Changing a minibinder against a short-chain dehydrogenase

The target is a short-chain dehydrogenase from Gammaproteobacteria.

Target sequence: MKKLTPDPPYKKPAPYPENRFKPLTSNCDDMPTLFVDTQAPLDVLISAAKYRIEAVTQVLENLAMRGTIECESFILSDFALLCAISLRDGCDVLEVVERRLRPQPHAVLVA

Starting binder: SSEEEVERAIRELAALLRDPDATREEAADALQRVIDASYRYLEENDLSDRELVRLATRVAELLAIFLRRFGDPEKGAEAIRVIMVIFSPFSNR

Computed backbone of the complex, before any changes:
């Protein structure tokens, strides 16, 4: 019968964190090329998210202020896609911020 | 719930946009349901910043596909206004 108590802590690999760089969900290929540095200073992460999100809100606000949008649908479609990519990246960065601000799980007990 | 309504509306629009036989009218009606459900979701809930951006991202993604396939700029403009309403708590004024 296998041991039912929690396993002792594993010896972890050297502390270079393979999980430090989290892939963005905007990668279009199985091999991710764009990442968030999850250990960057929190204020830098917040600024990066705001930069991407606010660029979108400024562009859309300027476009929509006219009451009607007077451009070809394929141009508007490309515009929406650019917005979606930037917003998705901003959202991914915000998720990193939120995870770092959550209470941490209880530390593993060392025997 | 309003969250379940918006999720259903998004799934329905996404499915229509993948359907080669879908008509512009069907897709525009589905996009309108996403717009209406998004307003109710925003009105009934105090969404976090990430929840707001996630909703806006999903709407923008579907809007890009809709406009590319069907070319309805009037419906597109209405959807853009939803995205702007979603962002009003974010905007620096």
């Amino acid at each position: 019968m296998k041991k039912l108590t929690p396993d002792p802590p594993y010896k972890k690999p050297a502390p270079y964190p393979e999980n430090r760089f989290k892939p963005l969900t905007s990668n279009c290929d199985d091999m991710p090329t764009l990442f968030v540095d999850t250990q960057a200073p929190l204020d830098v992460l917040i600024s990066a998210a705001k930069y991407r999100i606010e660029a979108v809100t400024q562009v859309l606000e300027n476009l929509a202020m006219r009451g009607t949008i007077e451009c070809e649908s394929f141009i508007l479609s490309d515009f929406a896609l650019l917005c979606a990519i930037s917003l998705r990246d901003g959202c991914d960065v915000l998720e990193v911020v939120e995870r770092r601000l959550r209470p941490q799980p209880h530390a593993v007990l060392v025997a | 719930s309003s969250e379940e309504e918006v999720e259903r509306a998004i799934r329905e629009l996404a499915a229509l946009l993948r359907d080669p036989d879908a008509t512009r009218e069907e897709a525009a009606d589905a996009l309108q349901r996403v717009i209406d459900a998004s307003y109710r979701y925003l009105e009934e809930n105090d969404l976090s910043d990430r929840e707001l951006v996630r909703l806006a991202t999903r709407v923008a993604e579907l809007l890009a596909i809709f406009l590319r396939r069907f070319g309805d700029p009037e419906k597109g403009a209405e959807a853009i206004r939803v995205i702007m309403v979603i962002f009003s708590p974010f905007s620096n004024r």

Every structure and every shift in binding described here is predicted by computation, not measured.

Does the binder bind the target better with E61→Q? No, it is predicted to bind worse than the starting design. In helix 3, binder E61 rests against target A84 and forms a salt bridge with target R88. Glutamine still hydrogen-bonds to R88 but has no charge, which may explain the loss, although contacts also shift elsewhere.

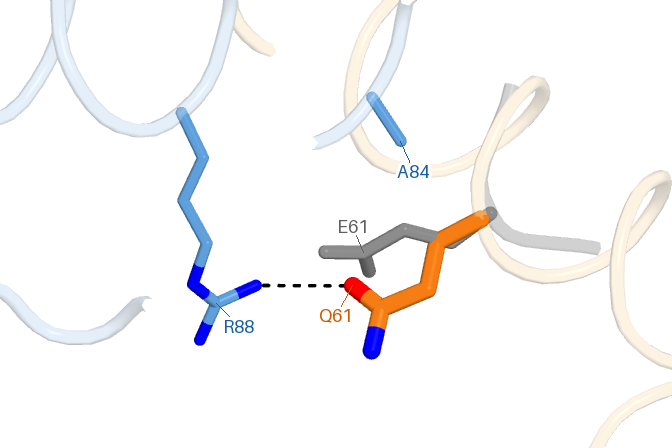
E61→Q beside target A84 and R88, with the old side chain gray, the new one orange and the target's residues blue. Here and below, any dashes link polar atoms that lie close in one sampled model; the text follows the consensus of the predictions, so the two can differ.

Are R54→K and A64→L together likely to make the binder stickier? No, likely less sticky. Both sit in helix 3, where position 54 only grazes the target before and after. Binder A64 nestles against target A80 and L81, and its backbone hydrogen-bonds to target S77. With leucine there, the binder sits differently and position 64 meets target A84, L87 and R88. Crowding is plausible, though the changes are not tested separately.

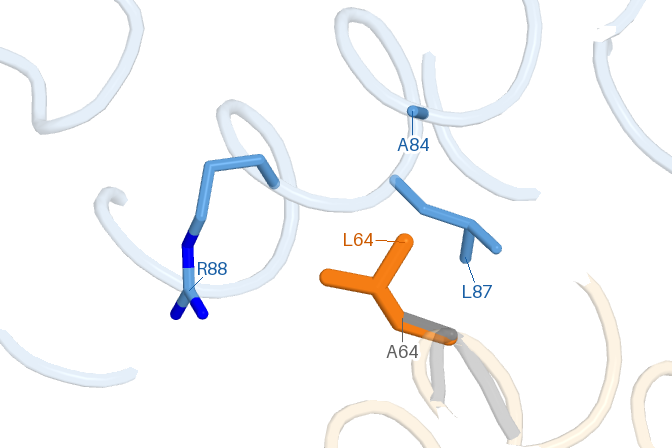
A64→L with target A84, L87 and R88, the old binder overlaid on the new pose.

What do D72→P and R81→N do to the strength of the complex? They weaken it greatly in the prediction. Binder D72, in a loop, brushes target S73, while R81 in helix 4 hydrogen-bonds to the backbone of target A64 and G67. The variant cannot be placed reliably on the target. Proline may strain the loop, or asparagine may be too short to reach that backbone.

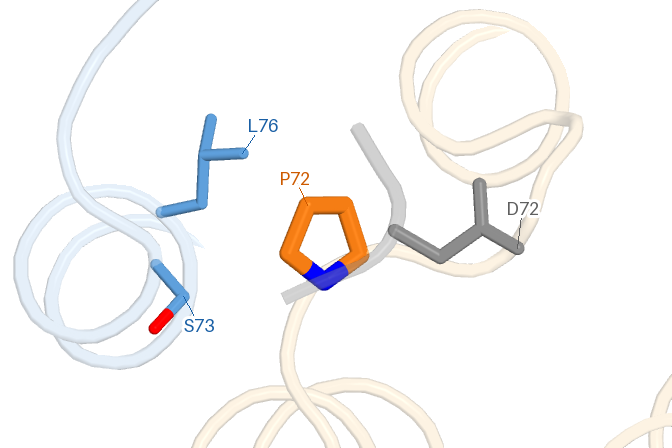
D72→P with target S73 and L76.

Does the binder bind better with A64→T? No, predicted binding is far worse. The binder again changes position, and residue 64 leaves target S77, A80 and L81 for A84 and L87. Threonine is only modestly larger than alanine, so the original spot seems to have little room to spare.

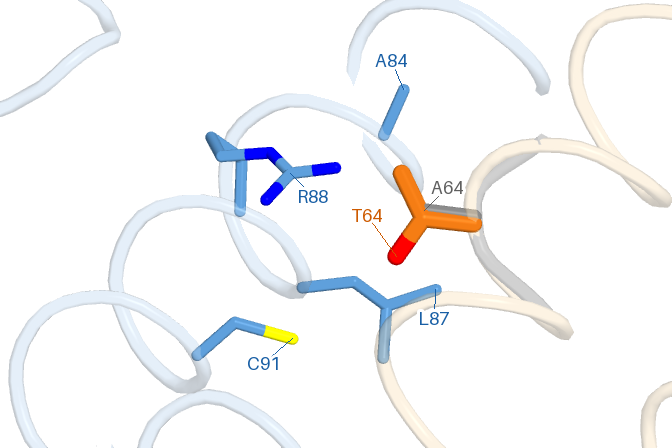
A64→T with target A84, L87, R88 and C91, the old binder overlaid on the new pose.

Is S48→H likely to make the binder stickier? No, likely unchanged, so the starting design stays. Binder S48 lies in a loop at the fringe of target E98, and histidine finds no lasting partner. This position appears to contribute little.

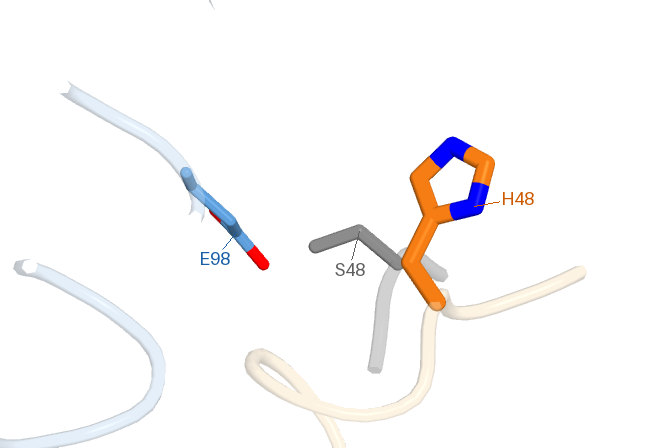
S48→H with target E98.

What do A64→H and L67→Q do to the strength of the complex? They are predicted to weaken it severely, and no dependable binding arrangement emerges. Histidine brings bulk to binder position 64, while glutamine puts a polar group one turn along, where leucine lay against target L76 and S77. Either could unseat helix 3.

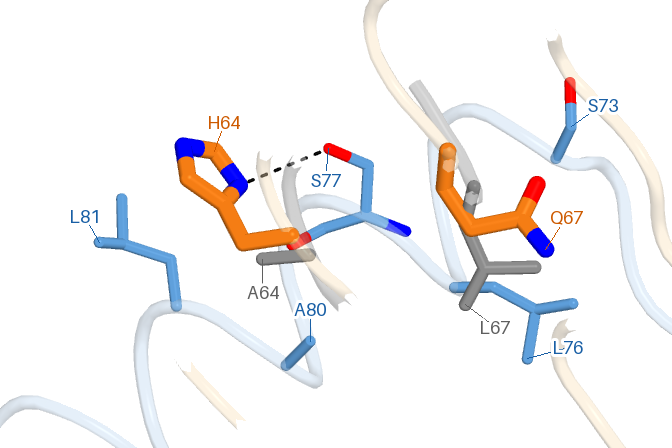
A64→H and L67→Q with target S73, L76, S77, A80 and L81.

Does the binder bind better with L63→Q? No, it is expected to bind far worse. Binder L63, in helix 3, covers target A80, and with glutamine the binder's placement becomes uncertain. The side chains are similar in size, which suggests that leucine's nonpolar character matters, for this contact or for the binder's own fold.

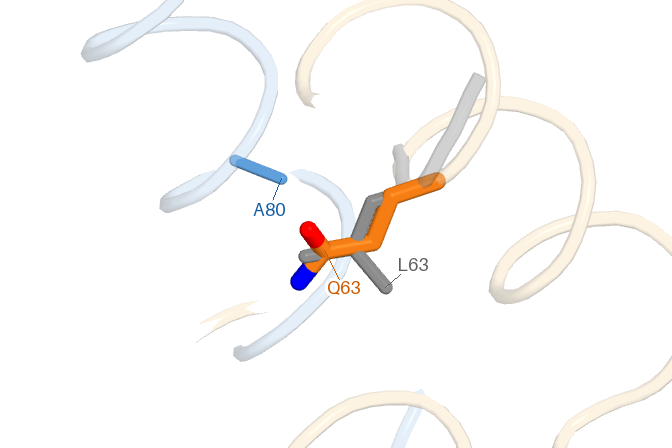
L63→Q with target A80.

Is M84→A likely to make the binder stickier? Yes, likely stickier, and this variant becomes the best design so far. In helix 4, binder M84 leans on target L60 and E61. Alanine keeps the L60 contact, while target E61 gains a hydrogen bond from binder S91. The shorter side chain may let this end of the binder settle more comfortably.

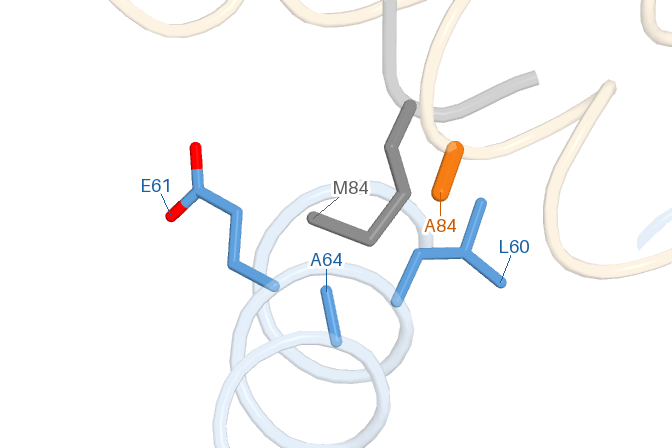
M84→A with target L60, E61 and A64.

What does R50→W do to the strength of this new complex? It weakens the modelled complex sharply. Binder R50, in helix 3, stretches along target L94, E95 and E98, forming a salt bridge with E98. Tryptophan offers this acidic patch a rigid, uncharged ring, which may be why the variant has no trustworthy fit.

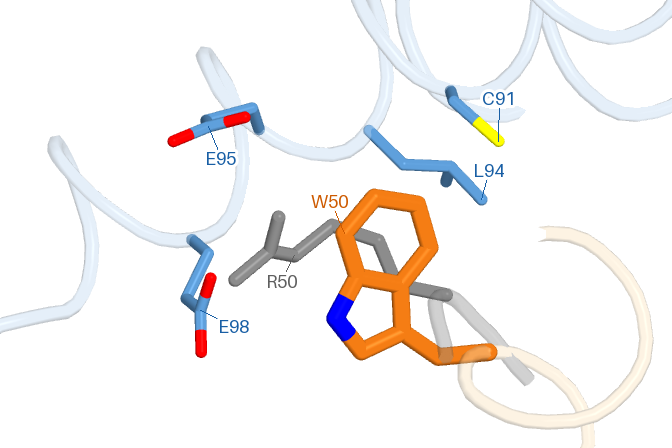
R50→W with target C91, L94, E95 and E98.

Does the binder bind better with D72→H? No, the prediction is worse. Binder D72 only skims target S73, and histidine makes no stable contact, yet the binder docks differently. These contacts do not explain the loss.

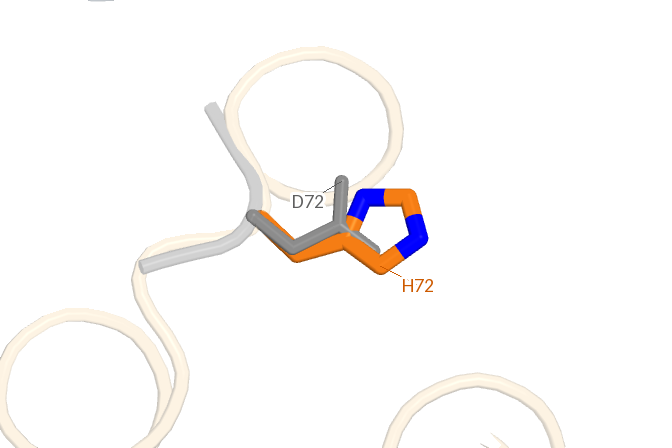
D72→H, the old binder overlaid on the new pose, with no target residue near enough to draw.

Are R50→Y and S91→I likely to make the binder stickier? No, likely less sticky. Tyrosine lies against target C91, L94, E95 and E98 but loses the salt bridge. Isoleucine, in the binder's tail, touches target T57 and E61 but loses serine's hydrogen bond to E61. Packing seems a poor substitute for polar pairing at one or both sites.

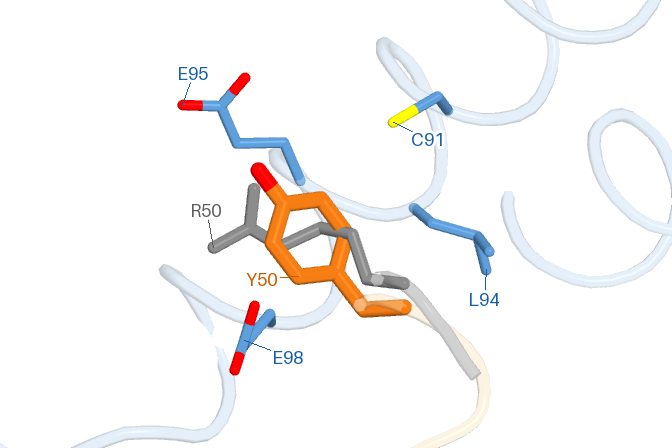
R50→Y with target C91, L94, E95 and E98.

What do R50→V and V53→L do to the strength of the complex? They are computed to weaken it greatly. Valine at binder position 50 hardly reaches target C91 and E98. Leucine at 53 keeps target I53 and C91 but loses target L87. A new salt bridge from binder R54 to target E95 apparently cannot compensate. The result fits a need for R50, although V53→L may share the blame.

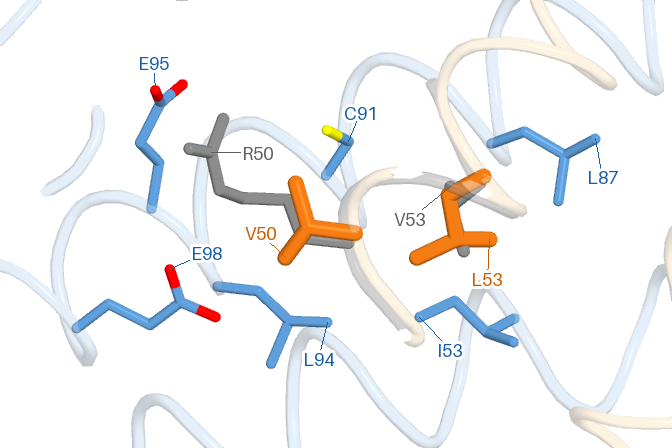
R50→V and V53→L with target I53, L87, C91, L94, E95 and E98.

Does the binder bind better with R81→V and A84→M? No, it is predicted to bind far worse. Valine loses arginine's hydrogen bond to the backbone of target G67. The binder shifts, and the restored methionine meets target I53 and E54 instead of L60. Undoing the helpful alanine probably costs something, and removing R81 may add to it.

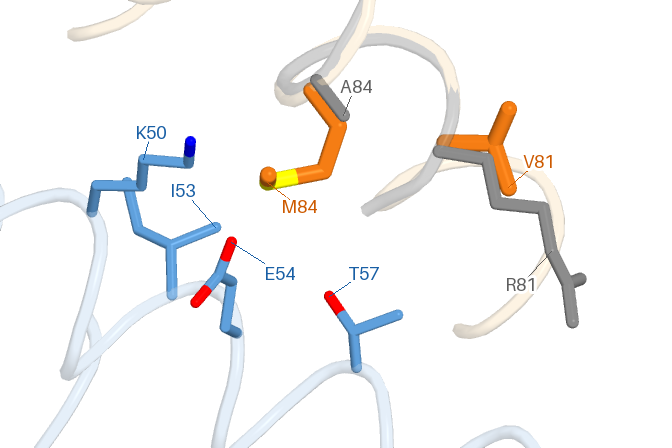
R81→V and A84→M with target K50, I53, E54 and T57, the old binder overlaid on the new pose.

Is P73→V likely to make the binder stickier? Yes, likely stickier, and it joins M84→A in the best design so far. At the start of helix 4, binder P73 makes only glancing contact with target C71, S73 and L76. Valine sits against S73, and that closer fit may outweigh a lost contact between binder I80 and target I69.

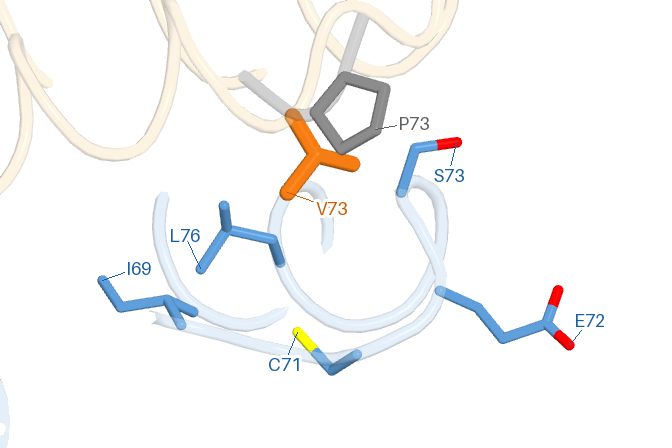
P73→V with target I69, C71, E72, S73 and L76.

What does A77→F do to the strength of the complex? Nothing notable is predicted, so alanine stays. Binder A77, in helix 4, touches target I69, and phenylalanine also reaches target C71 and L76. There appears to be room for a ring, but filling it brings no clear benefit.

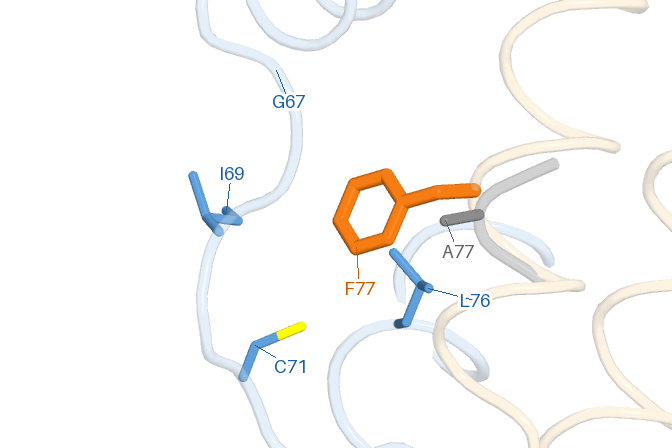
A77→F with target G67, I69, C71 and L76.

Does the binder bind better with D49→Y and F87→L? Yes, predicted binding is far better, and both changes carry forward. Binder position 49, in helix 3, only brushes target L94 either way. In helix 4, leucine keeps phenylalanine's contacts with target T57 and L87 but gives up I53 and L60, while binder R81 gains contact with target A64. A smaller residue may seat the helix better, and removing aspartate may ease repulsion from the nearby acidic patch. The contacts alone do not explain so large a gain, and neither change can take sole credit.

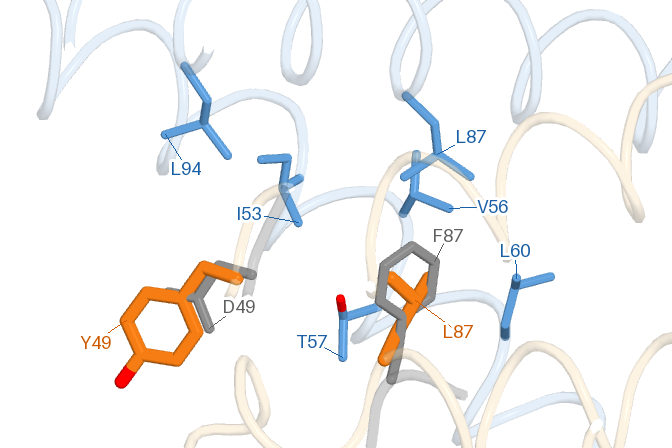
D49→Y and F87→L with target I53, V56, T57, L60, L87 and L94.

Is G71→K likely to make the binder stickier? No, likely unchanged, and glycine stays. In this binder loop, lysine rests on target S73, which glycine scarcely reached, and binder R50 picks up target C91. The added contact seems to be worth little.

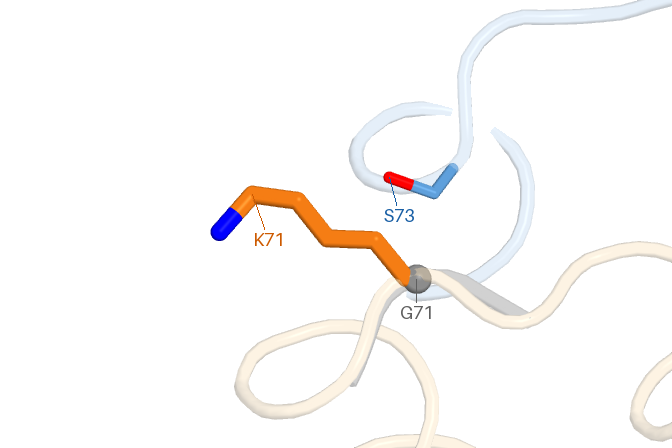
G71→K with target S73.

What does E7→R do to the strength of the complex? Nothing notable in the prediction, so it is not kept. Binder position 7 is in helix 1, where neither side chain holds on to the target, which probably explains why reversing the charge is tolerated.

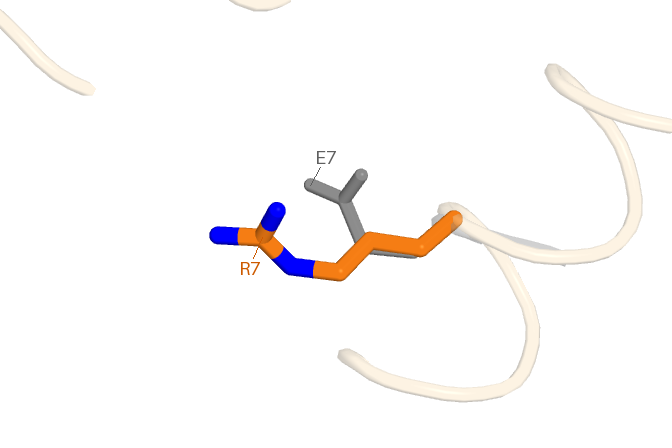
E7→R, with no target residue near enough to draw.

Does the binder bind better with V53→A and T57→I? No, it is expected to bind about the same, and neither change is kept. In helix 3, alanine retains target C91 but loses target I53 and L87. One turn along, isoleucine adds target L87 and C91 to threonine's contact with R88. The larger side chain may make up for the smaller one.

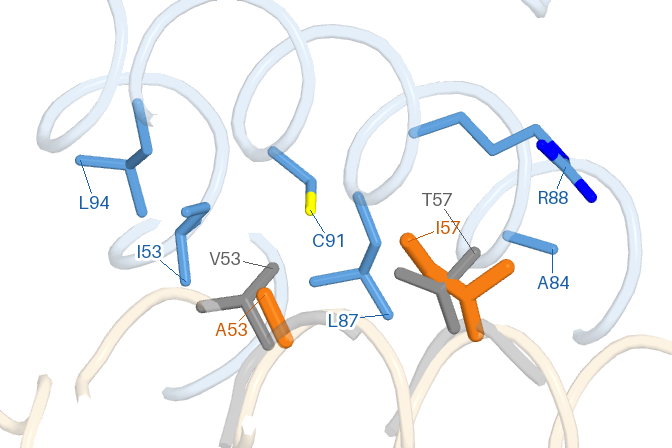
V53→A and T57→I with target I53, A84, L87, R88, C91 and L94.

The best design overall carries D49→Y, P73→V, M84→A and F87→L. It is predicted to bind far better than the start, and its interface is modelled with confidence.

Final binder: SSEEEVERAIRELAALLRDPDATREEAADALQRVIDASYRYLEENDLSYRELVRLATRVAELLAIFLRRFGDVEKGAEAIRVIAVILSPFSNR

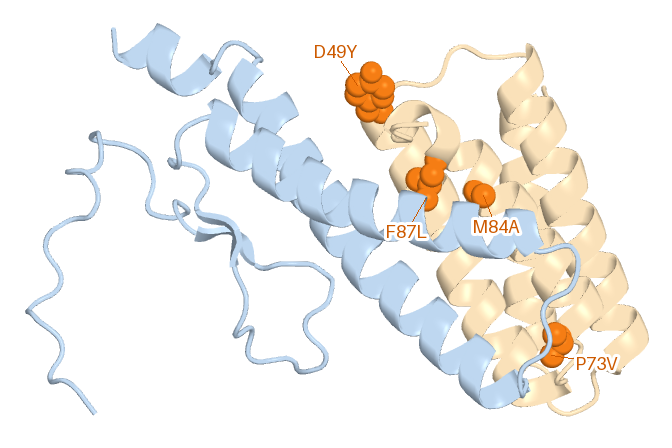
The whole final complex, with the target pale blue, the binder pale orange and side chains that differ from the start as orange spheres.

Against this target, the predictions favor an interface carried by binder helices 3 and 4, with a close nonpolar fit flanked by charged pairs. On helix 3, that means arginine at 50 for target E98, glutamate at 61 for target R88, leucine at 63 and a small alanine at 64 against target A80. Leucine at 67 is probably worth keeping too, though it is only changed as part of a pair.

On helix 4, they favor modest nonpolar side chains: valine at 73 against target S73, alanine at 84 against target L60, and leucine at 87, which is tested only alongside tyrosine at 49. Binder R81 and S91 also look worth retaining, again on evidence from paired changes. The changes to avoid are adding bulk at binder position 64, making 63 polar, removing the charge at 50 or 61, and putting histidine, or possibly proline, at 72. Larger side chains at 48, 71 and 77 bring no predicted gain.